The target is an archaeal toxin of the RelE/ParE family, from a type II toxin-antitoxin system, and the sequence used may be one domain of it: MYQVELTKLAKQFLKKLSQQNAELILKKVHTLRDNPFPKLKKLKGSKLWRLRIANYRAVIDVIISGKKIRVLRIGHRKNIY

The binder is an antibody Fv, which starts as: VH: QVQLQESGPGLVKPSETLSLTCTVSGFSVSEYFLHWVRQAPGKGLEWLGVINHYYGTYYNTPFTSRLTISVDTSKNQFSLKLSSVTAADTAVYYCARAQNMALDHWGQGTLVTVSS VL: EIVLTQSPDFQSVTPKEKVTITCRASQSVSTLLHWYQQKPDQSPKLLIKHASTLQSGIPSRFSGSGSGTDFTLTINSLEAEDAATYYCQQSQSNPLTFGQGTKLEIK

Predicted structure:
């Protein structure tokens, strides 16, 4: 299984949310642990990926050699990068 | 089967630190939001705070300077430390798991008495 | 902080009767309102989640309704084992809060 990590930016975004919305996002992120790629969309011109969570989006780096999923940023779909 | 069990000293002296551990089975502490709730004798339920391995902690306002909640994923445990206790901190302390933001499983509770 | 006010604080009830307990929030909690039962010397037990969803293993005589600020727990045809204290709890915003409790006794 892949290990999930969140950057400081991703954690800071979760802290602004209700616990319900933070739980929703984290549950969706945890579904990536056994097979991440089918659930991700590649970002154009990048080696990064996007995960869709209701009205939120997560920017994700998948580190295959270390079996690691790094959540780099989380934001509303209007503010995705 | 999901289980939570509180453990720690039942008697704590005033001004000292109350320390409790919740040992869980049937799930990983890293996957859920985990809560501490207390109940003074004859009183209602008082929410203390929450921890999640990725989210971090949030403490109820009266406790922000005295409360520390932590998680140990290797032991599948989470814990509570409450510093500078007084008689007002005498209560039954519960650990609980959230599922879809409802506290669906609770420990049996442990009475902690603050007395000289 | 969202204050939850339950009504009544105490009620003595005859078996087989319908019991209604209310919970009023100081501001909207949407449907993020949950109900717990606590019998003497026991830990709380989840009855109703998200205002109206019955928790697995809970008898169907329990039901919940409401949204926003006004919520109701209903026990249709009270049984002796339902003597307990009932709490509402909101999860809309931090800090999470409980109502003050409603104690039910059997006449």
């Amino acid at each position: 299984m892949y290990q999930v990590e969140l950057t400081k930016l991703a954690k800071q975004f979760l802290k602004k949310l209700s616990q319900q919305n933070a739980e929703l996002i984290l549950k969706k992120v945890h579904t990536l642990r056994d097979n991440p790629f089918p659930k991700l969309k590649k970002l154009k011109g990048s080696k990064l990926w996007r995960l869709r969570i209701a009205n939120y989006r997560a920017v994700i780096d998948v580190i295959i050699s270390g079996k690691k999923i790094r959540v780099l940023r989380i934001g509303h779909r209007k503010n995705i990068y | 089967q999901v289980q939570l069990q509180e453990s720690g000293p039942g008697l704590v002296k005033p001004s000292e630190t109350l320390s409790l551990t919740c040992t869980v089975s049937g799930f990983s502490v890293s996957e859920y939001f985990l809560h501490w709730v207390r109940q003074a004798p004859g009183k209602g339920l008082e929410w203390l705070g929450v921890i999640n391995h990725y989210y971090g902690t949030y403490y109820n306002t009266p406790f922000t300077s005295r409360l520390t909640i932590s998680v140990d994923t290797s032991k599948n445990q989470f814990s509570l430390k409450l510093s500078s206790v007084t008689a007002a901190d005498t209560a039954v302390y519960y650990c609980a798991r959230a599922q879809n933001m409802a506290l669906d499983h609770w420990g049996q509770g442990t009475l902690v008495t603050v007395s000289s | 902080e969202i204050v939850l006010t339950q009504s009544p604080d105490f009620q003595s009830v005859t078996p087989k009767e319908k019991v209604t307990i209310t919970c009023r929030a100081s501001q909207s909690v949407s449907t993020l309102l949950h109900w717990y039962q606590q019998k003497p010397d026991q830990s709380p037990k989840l009855l109703i989640k998200h205002a109206s969803t019955l928790q697995s293993g809970i008898p169907s005589r329990f039901s919940g309704s409401g949204s926003g600020t006004d919520f109701t727990l209903t026990i249709n045809s009270l049984e002796a084992e339902d003597a307990a204290t009932y709490y509402c709890q909101q999860s809309q915003s931090n800090p999470l809060t409980f109502g003050q409790g409603t104690k039910l006794e059997i006449k």

The site is mostly helical, running from K11 to R33, with strand residues V4 and L6 alongside. Binder residues carry H: or L: for the heavy or light chain, and target residues have no prefix. Numbering is sequential along each chain rather than by an antibody scheme. Every structure and every effect on binding here comes from computation, not experiment. Each variant is made from the best design so far, the incumbent, and compared with it.

H:N52W replaces a CDR-H2 asparagine that only grazes L26. Following this substitution, the complex is predicted to be less stable. No reliable pose emerges, so crowding by the bulky indole is only a guess.

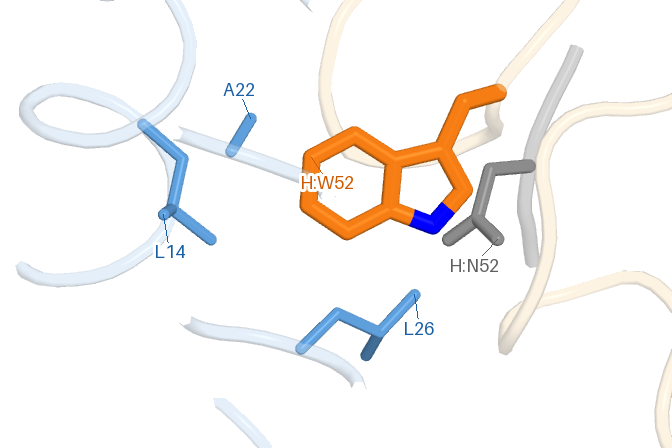
H:N52W is shown with L14, A22 and L26, with the old side chain gray, the new one orange and target residues blue. The close-ups each come from a single predicted structure, whose polar contacts are dashed; the description keeps to bonds found in a majority of the models.

H:G56E puts a side chain on a glycine that brushes K15. In the modelling, it falls far short of the incumbent. The pose is uncertain, but the loop may need glycine's small size or backbone freedom more than a charge partner for the lysine.

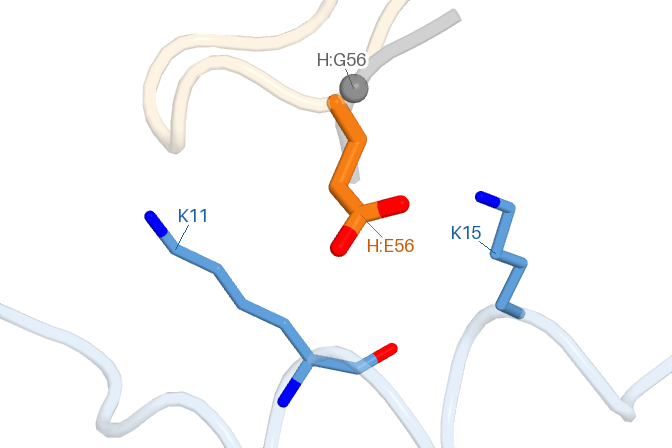
H:G56E is shown with K11 and K15.

H:V50I enlarges a valine that rests against Q19. Predicted binding is essentially unchanged, and valine stays. Isoleucine makes only glancing contact with Q19, and changes elsewhere may cancel: H:Y54 gains a hydrogen bond to H30 while H:E31 loses its salt bridge to R33.

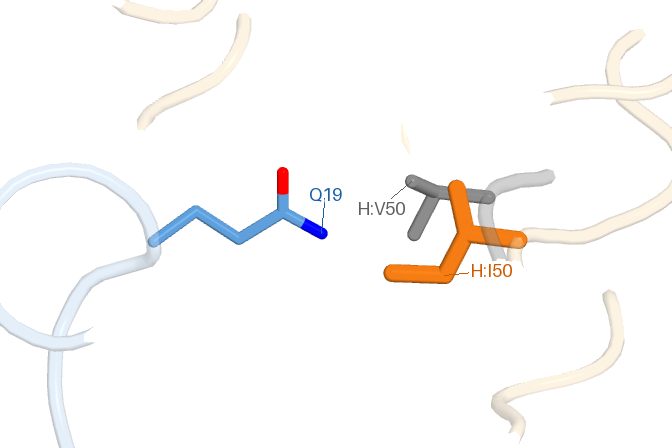
H:V50I is shown with Q19.

H:M101H alters a CDR-H3 methionine that lies against Q19, Q20 and E23 and hydrogen-bonds to E23 through its backbone. The modelled complex is less stable. Histidine keeps the packing with Q20 and E23 but loses Q19 and the backbone bond, suggesting that its rigid ring fits awkwardly.

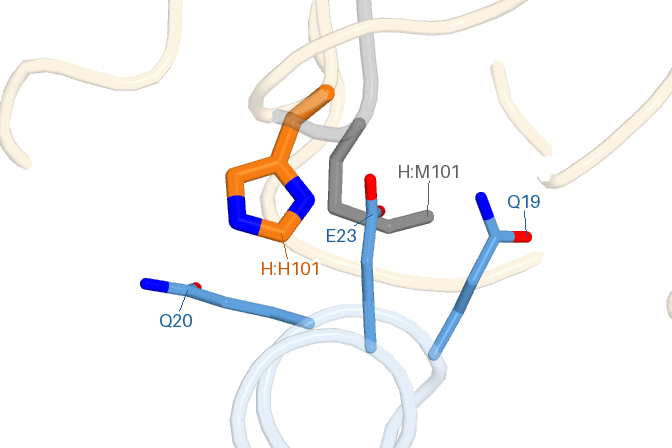
H:M101H is shown with Q19, Q20 and E23.

H:M101V puts a short, branched residue in place of that same methionine. It is predicted to outperform the incumbent by a wide margin and is carried forward. Valine gives up packing with E23 but keeps Q19, Q20 and the backbone bond. Elsewhere, H:Y54 gains a hydrogen bond to H30 and H:Y55 a backbone bond to K15, though the H:E31 salt bridge goes. A compact side chain may let CDR-H2 settle better against the target.

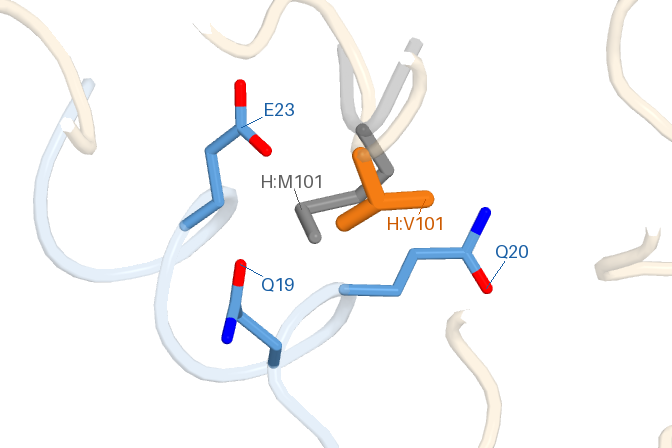
H:M101V is shown with Q19, Q20 and E23.

H:N100E changes the adjacent asparagine, whose backbone bonds to E23. Binding is expected to deteriorate sharply. That bond survives, but the two just gained by H:Y54 and H:Y55 disappear. A longer, acidic side chain near E23 may be repelled enough to disturb the fit.

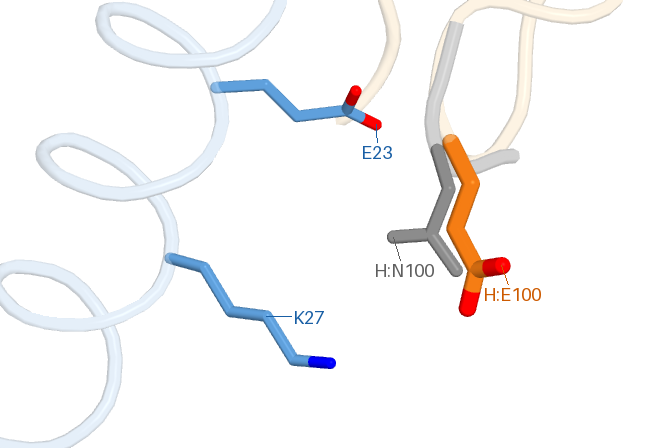
H:N100E is shown with E23 and K27.

L:N94P removes a CDR-L3 amide that hydrogen-bonds to Q19. The computed complex is about equally stable, so asparagine remains. Proline hardly reaches Q19, but H:Y54 and H:Y55 trade their hydrogen bonds for new ones to the backbones of V4 and L17, and this rearrangement may compensate.

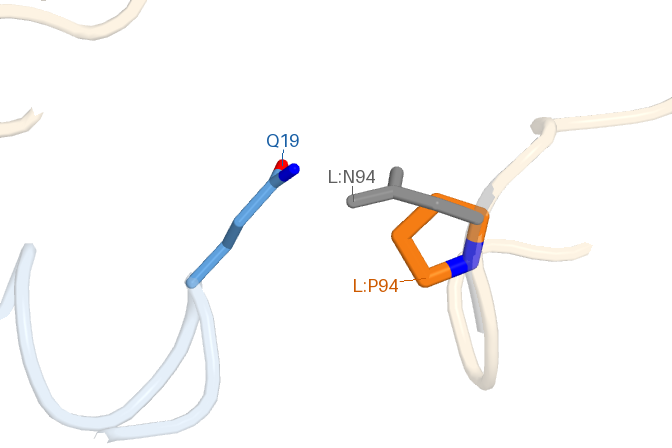
L:N94P is shown with Q19, the old binder laid onto the new pose.

H:Y54E replaces a tyrosine that spans V4, L6, L26 and H30 and hydrogen-bonds to the last. The variant underperforms the incumbent in the prediction. Glutamate retains L26 and the bond to H30, and H:E31 regains its salt bridge, but these apparently cannot replace a ring covering hydrophobic surface.

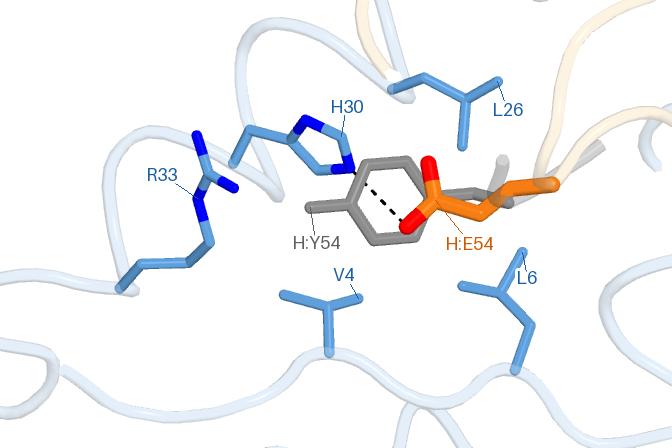
H:Y54E is shown with V4, L6, L26, H30 and R33.

H:Y54V swaps the same tyrosine for a small hydrophobic residue. Predicted binding deteriorates greatly. Valine touches L6 and L26 but loses V4 and H30, hydrogen bond included. Hydrophobicity alone seems insufficient at a position that also rewards reach and a polar tip.

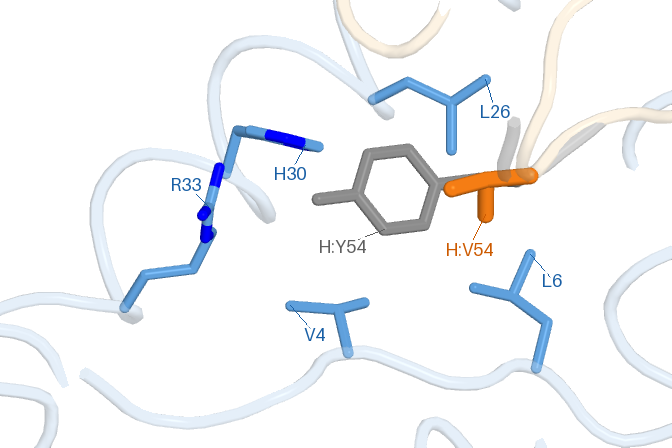
H:Y54V is shown with V4, L6, L26, H30 and R33.

H:N52R returns to the asparagine at the edge of L26. The complex is predicted to be more stable, and this variant becomes the incumbent. Arginine packs against L26 as H:F33 lets go of it. H:Y54 exchanges its V4 packing and H30 bond for K11 contact and a bond to the V4 backbone, while H:Y55 bonds to the L17 backbone. Arginine's flexible stem probably reaches the leucine in a way that neither asparagine nor tryptophan can.

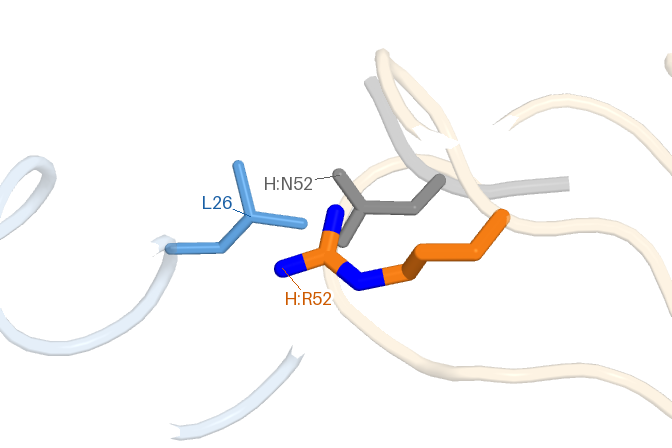
H:N52R is shown with L26.

H:R52L exchanges that arginine, lying on L26, for leucine. In the modelling, it trails the incumbent badly. Leucine still packs against L26, but H:V50 loses Q19 and H:Y54 loses K11. Arginine's length or charge therefore seems to matter, perhaps because acidic E23 lies a helical turn from L26.

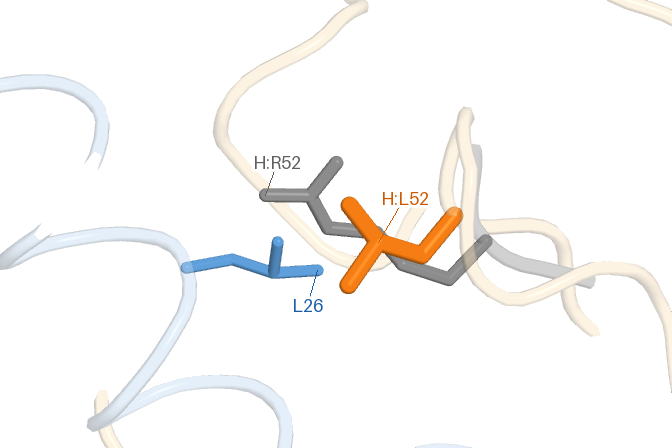
H:R52L is shown with L26.

H:A98F enlarges a CDR-H3 alanine that has no consistent contact with the target. Binding is expected to improve, and the substitution is kept. The ring lies against Q19 and the pose shifts: H:H35 hydrogen-bonds to Q19 and H:F33 picks up A22 and L26, while H:V50 leaves Q19 and H:Y54 gives up K11 and the V4 backbone. The benefit may come from this reseating as well as from the ring itself.

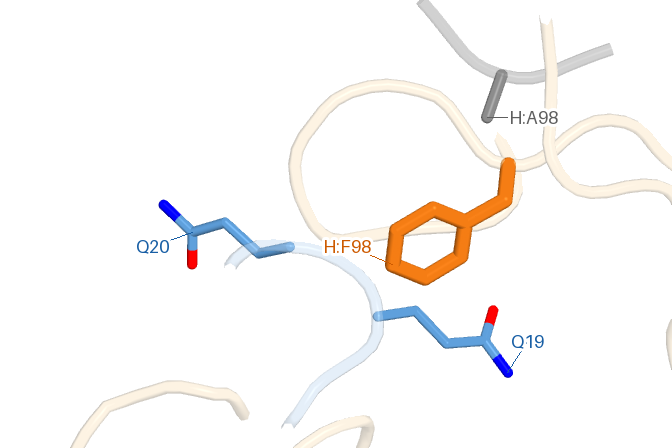
H:A98F is shown with Q19 and Q20.

H:F98G strips away the ring that now meets Q19. The modelled complex is much less stable. Glycine makes no lasting contact, and the gains at H:F33 and H:H35 vanish, although H:V101 and L:L96 move onto Q19. This supports the idea that phenylalanine holds the shifted pose.

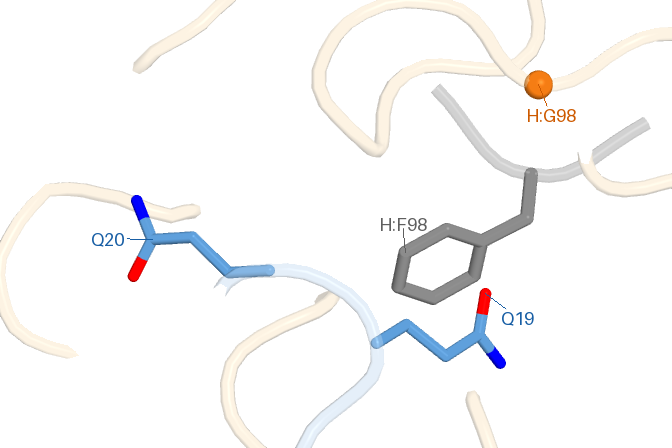
H:F98G is shown with Q19 and Q20.

H:N100D puts an acid in place of an asparagine that now only skims Q20. It roughly matches the incumbent in the prediction and is not retained. Aspartate adds a hydrogen bond to Q20, perhaps offset by the cost of desolvating its charge. Both side-chain length and pose differ from the glutamate case, so either could explain the milder result.

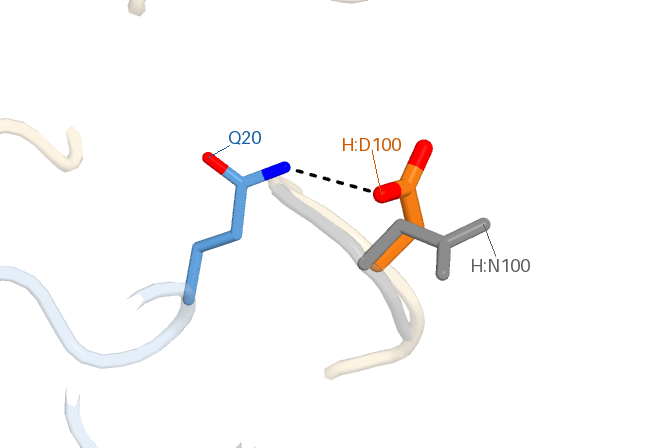
H:N100D is shown with Q20.

H:H53E changes a histidine in marginal contact with L26. Computed binding stays much the same, and histidine remains. Glutamate only brushes L26 and H30, consistent with a peripheral position where neither side chain contributes much.

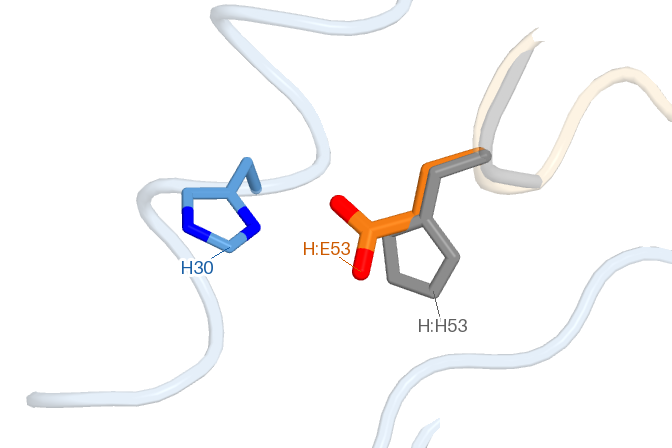
H:H53E is shown with H30.

H:Y55R replaces a tyrosine nestled among L14, K15, A22 and L26, with a backbone bond to K15. The complex is predicted to be far less stable. There is no trustworthy pose to inspect, but a positive charge plausibly suits this largely hydrophobic, lysine-flanked patch poorly.

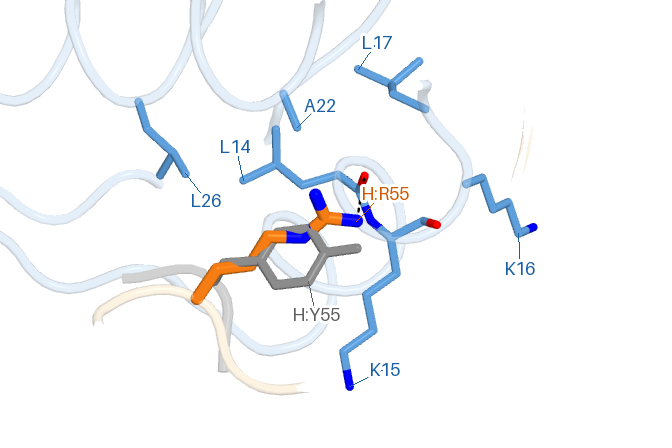
H:Y55R is shown with L14, K15, K16, L17, A22 and L26.

H:Y58Q removes a ring that rests on K15. The variant is predicted to underperform the incumbent. Glutamine scarcely meets K15, H:Y55 loses A22, and L:N94 loses its bond to the K15 backbone. An aromatic face is probably the better support for the lysine's aliphatic stem.

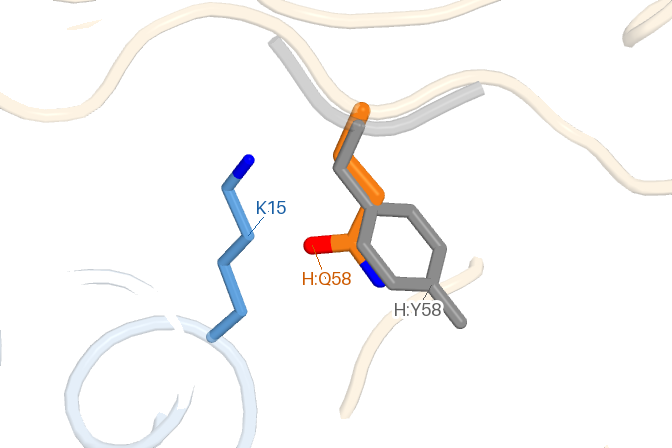
H:Y58Q is shown with K15.

L:N94E alters the asparagine that now hydrogen-bonds to both Q19 and the K15 backbone. Predicted binding deteriorates severely. Glutamate keeps only the Q19 bond, while H:Y54 loses its bond to H30 and H:Y55 loses A22 and L26. Since proline is tolerated in the earlier pose, the cause may be the added charge and length, or a need for a hydrogen-bond donor specific to this pose.

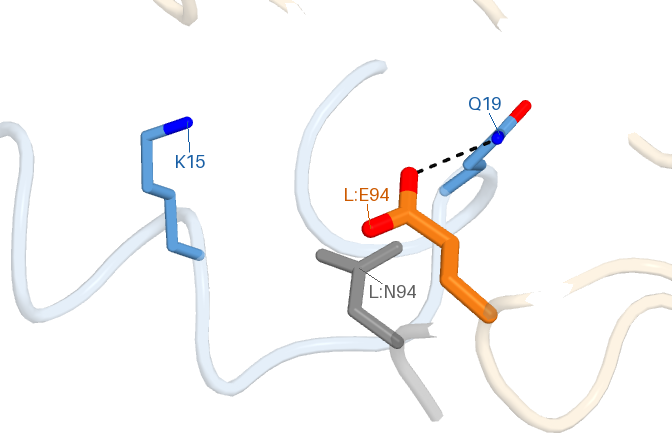
L:N94E is shown with K15 and Q19.

The best design overall carries H:N52R, H:A98F and H:M101V, has a confidently modelled interface, and is predicted to bind far better than the start: VH: QVQLQESGPGLVKPSETLSLTCTVSGFSVSEYFLHWVRQAPGKGLEWLGVIRHYYGTYYNTPFTSRLTISVDTSKNQFSLKLSSVTAADTAVYYCARFQNVALDHWGQGTLVTVSS VL: EIVLTQSPDFQSVTPKEKVTITCRASQSVSTLLHWYQQKPDQSPKLLIKHASTLQSGIPSRFSGSGSGTDFTLTINSLEAEDAATYYCQQSQSNPLTFGQGTKLEIK

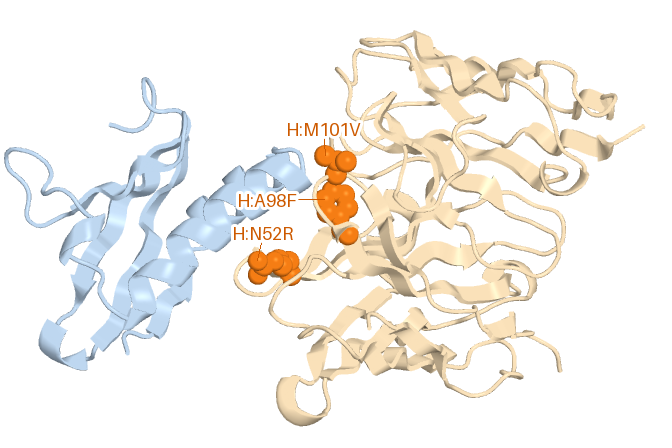
The whole final complex is shown with the target pale blue, the binder pale orange and side chains that differ from the start as orange spheres.

Against this target, the predictions favor an aromatic CDR-H2. H:Y54 covers V4, L6, L26 and H30, H:Y55 sits among L14, K15, A22 and L26, and H:Y58 supports K15. They also favor a long, positive side chain at H:52, where arginine packs against L26 and, in the final model, forms a salt bridge with E23. Around Q19 and Q20, the preferred arrangement is a ring at H:98 and a compact hydrophobic residue at H:101, with H:F33 lying along the helix and H:H35 and L:N94 hydrogen-bonding to Q19.

The predictions disfavor replacing those tyrosines, putting tryptophan or leucine at H:52, glycine at H:98 or histidine at H:101, and introducing glutamate at H:56, H:100 or L:94. Although the site is rich in basic residues, none of the acidic substitutions tried improves predicted binding.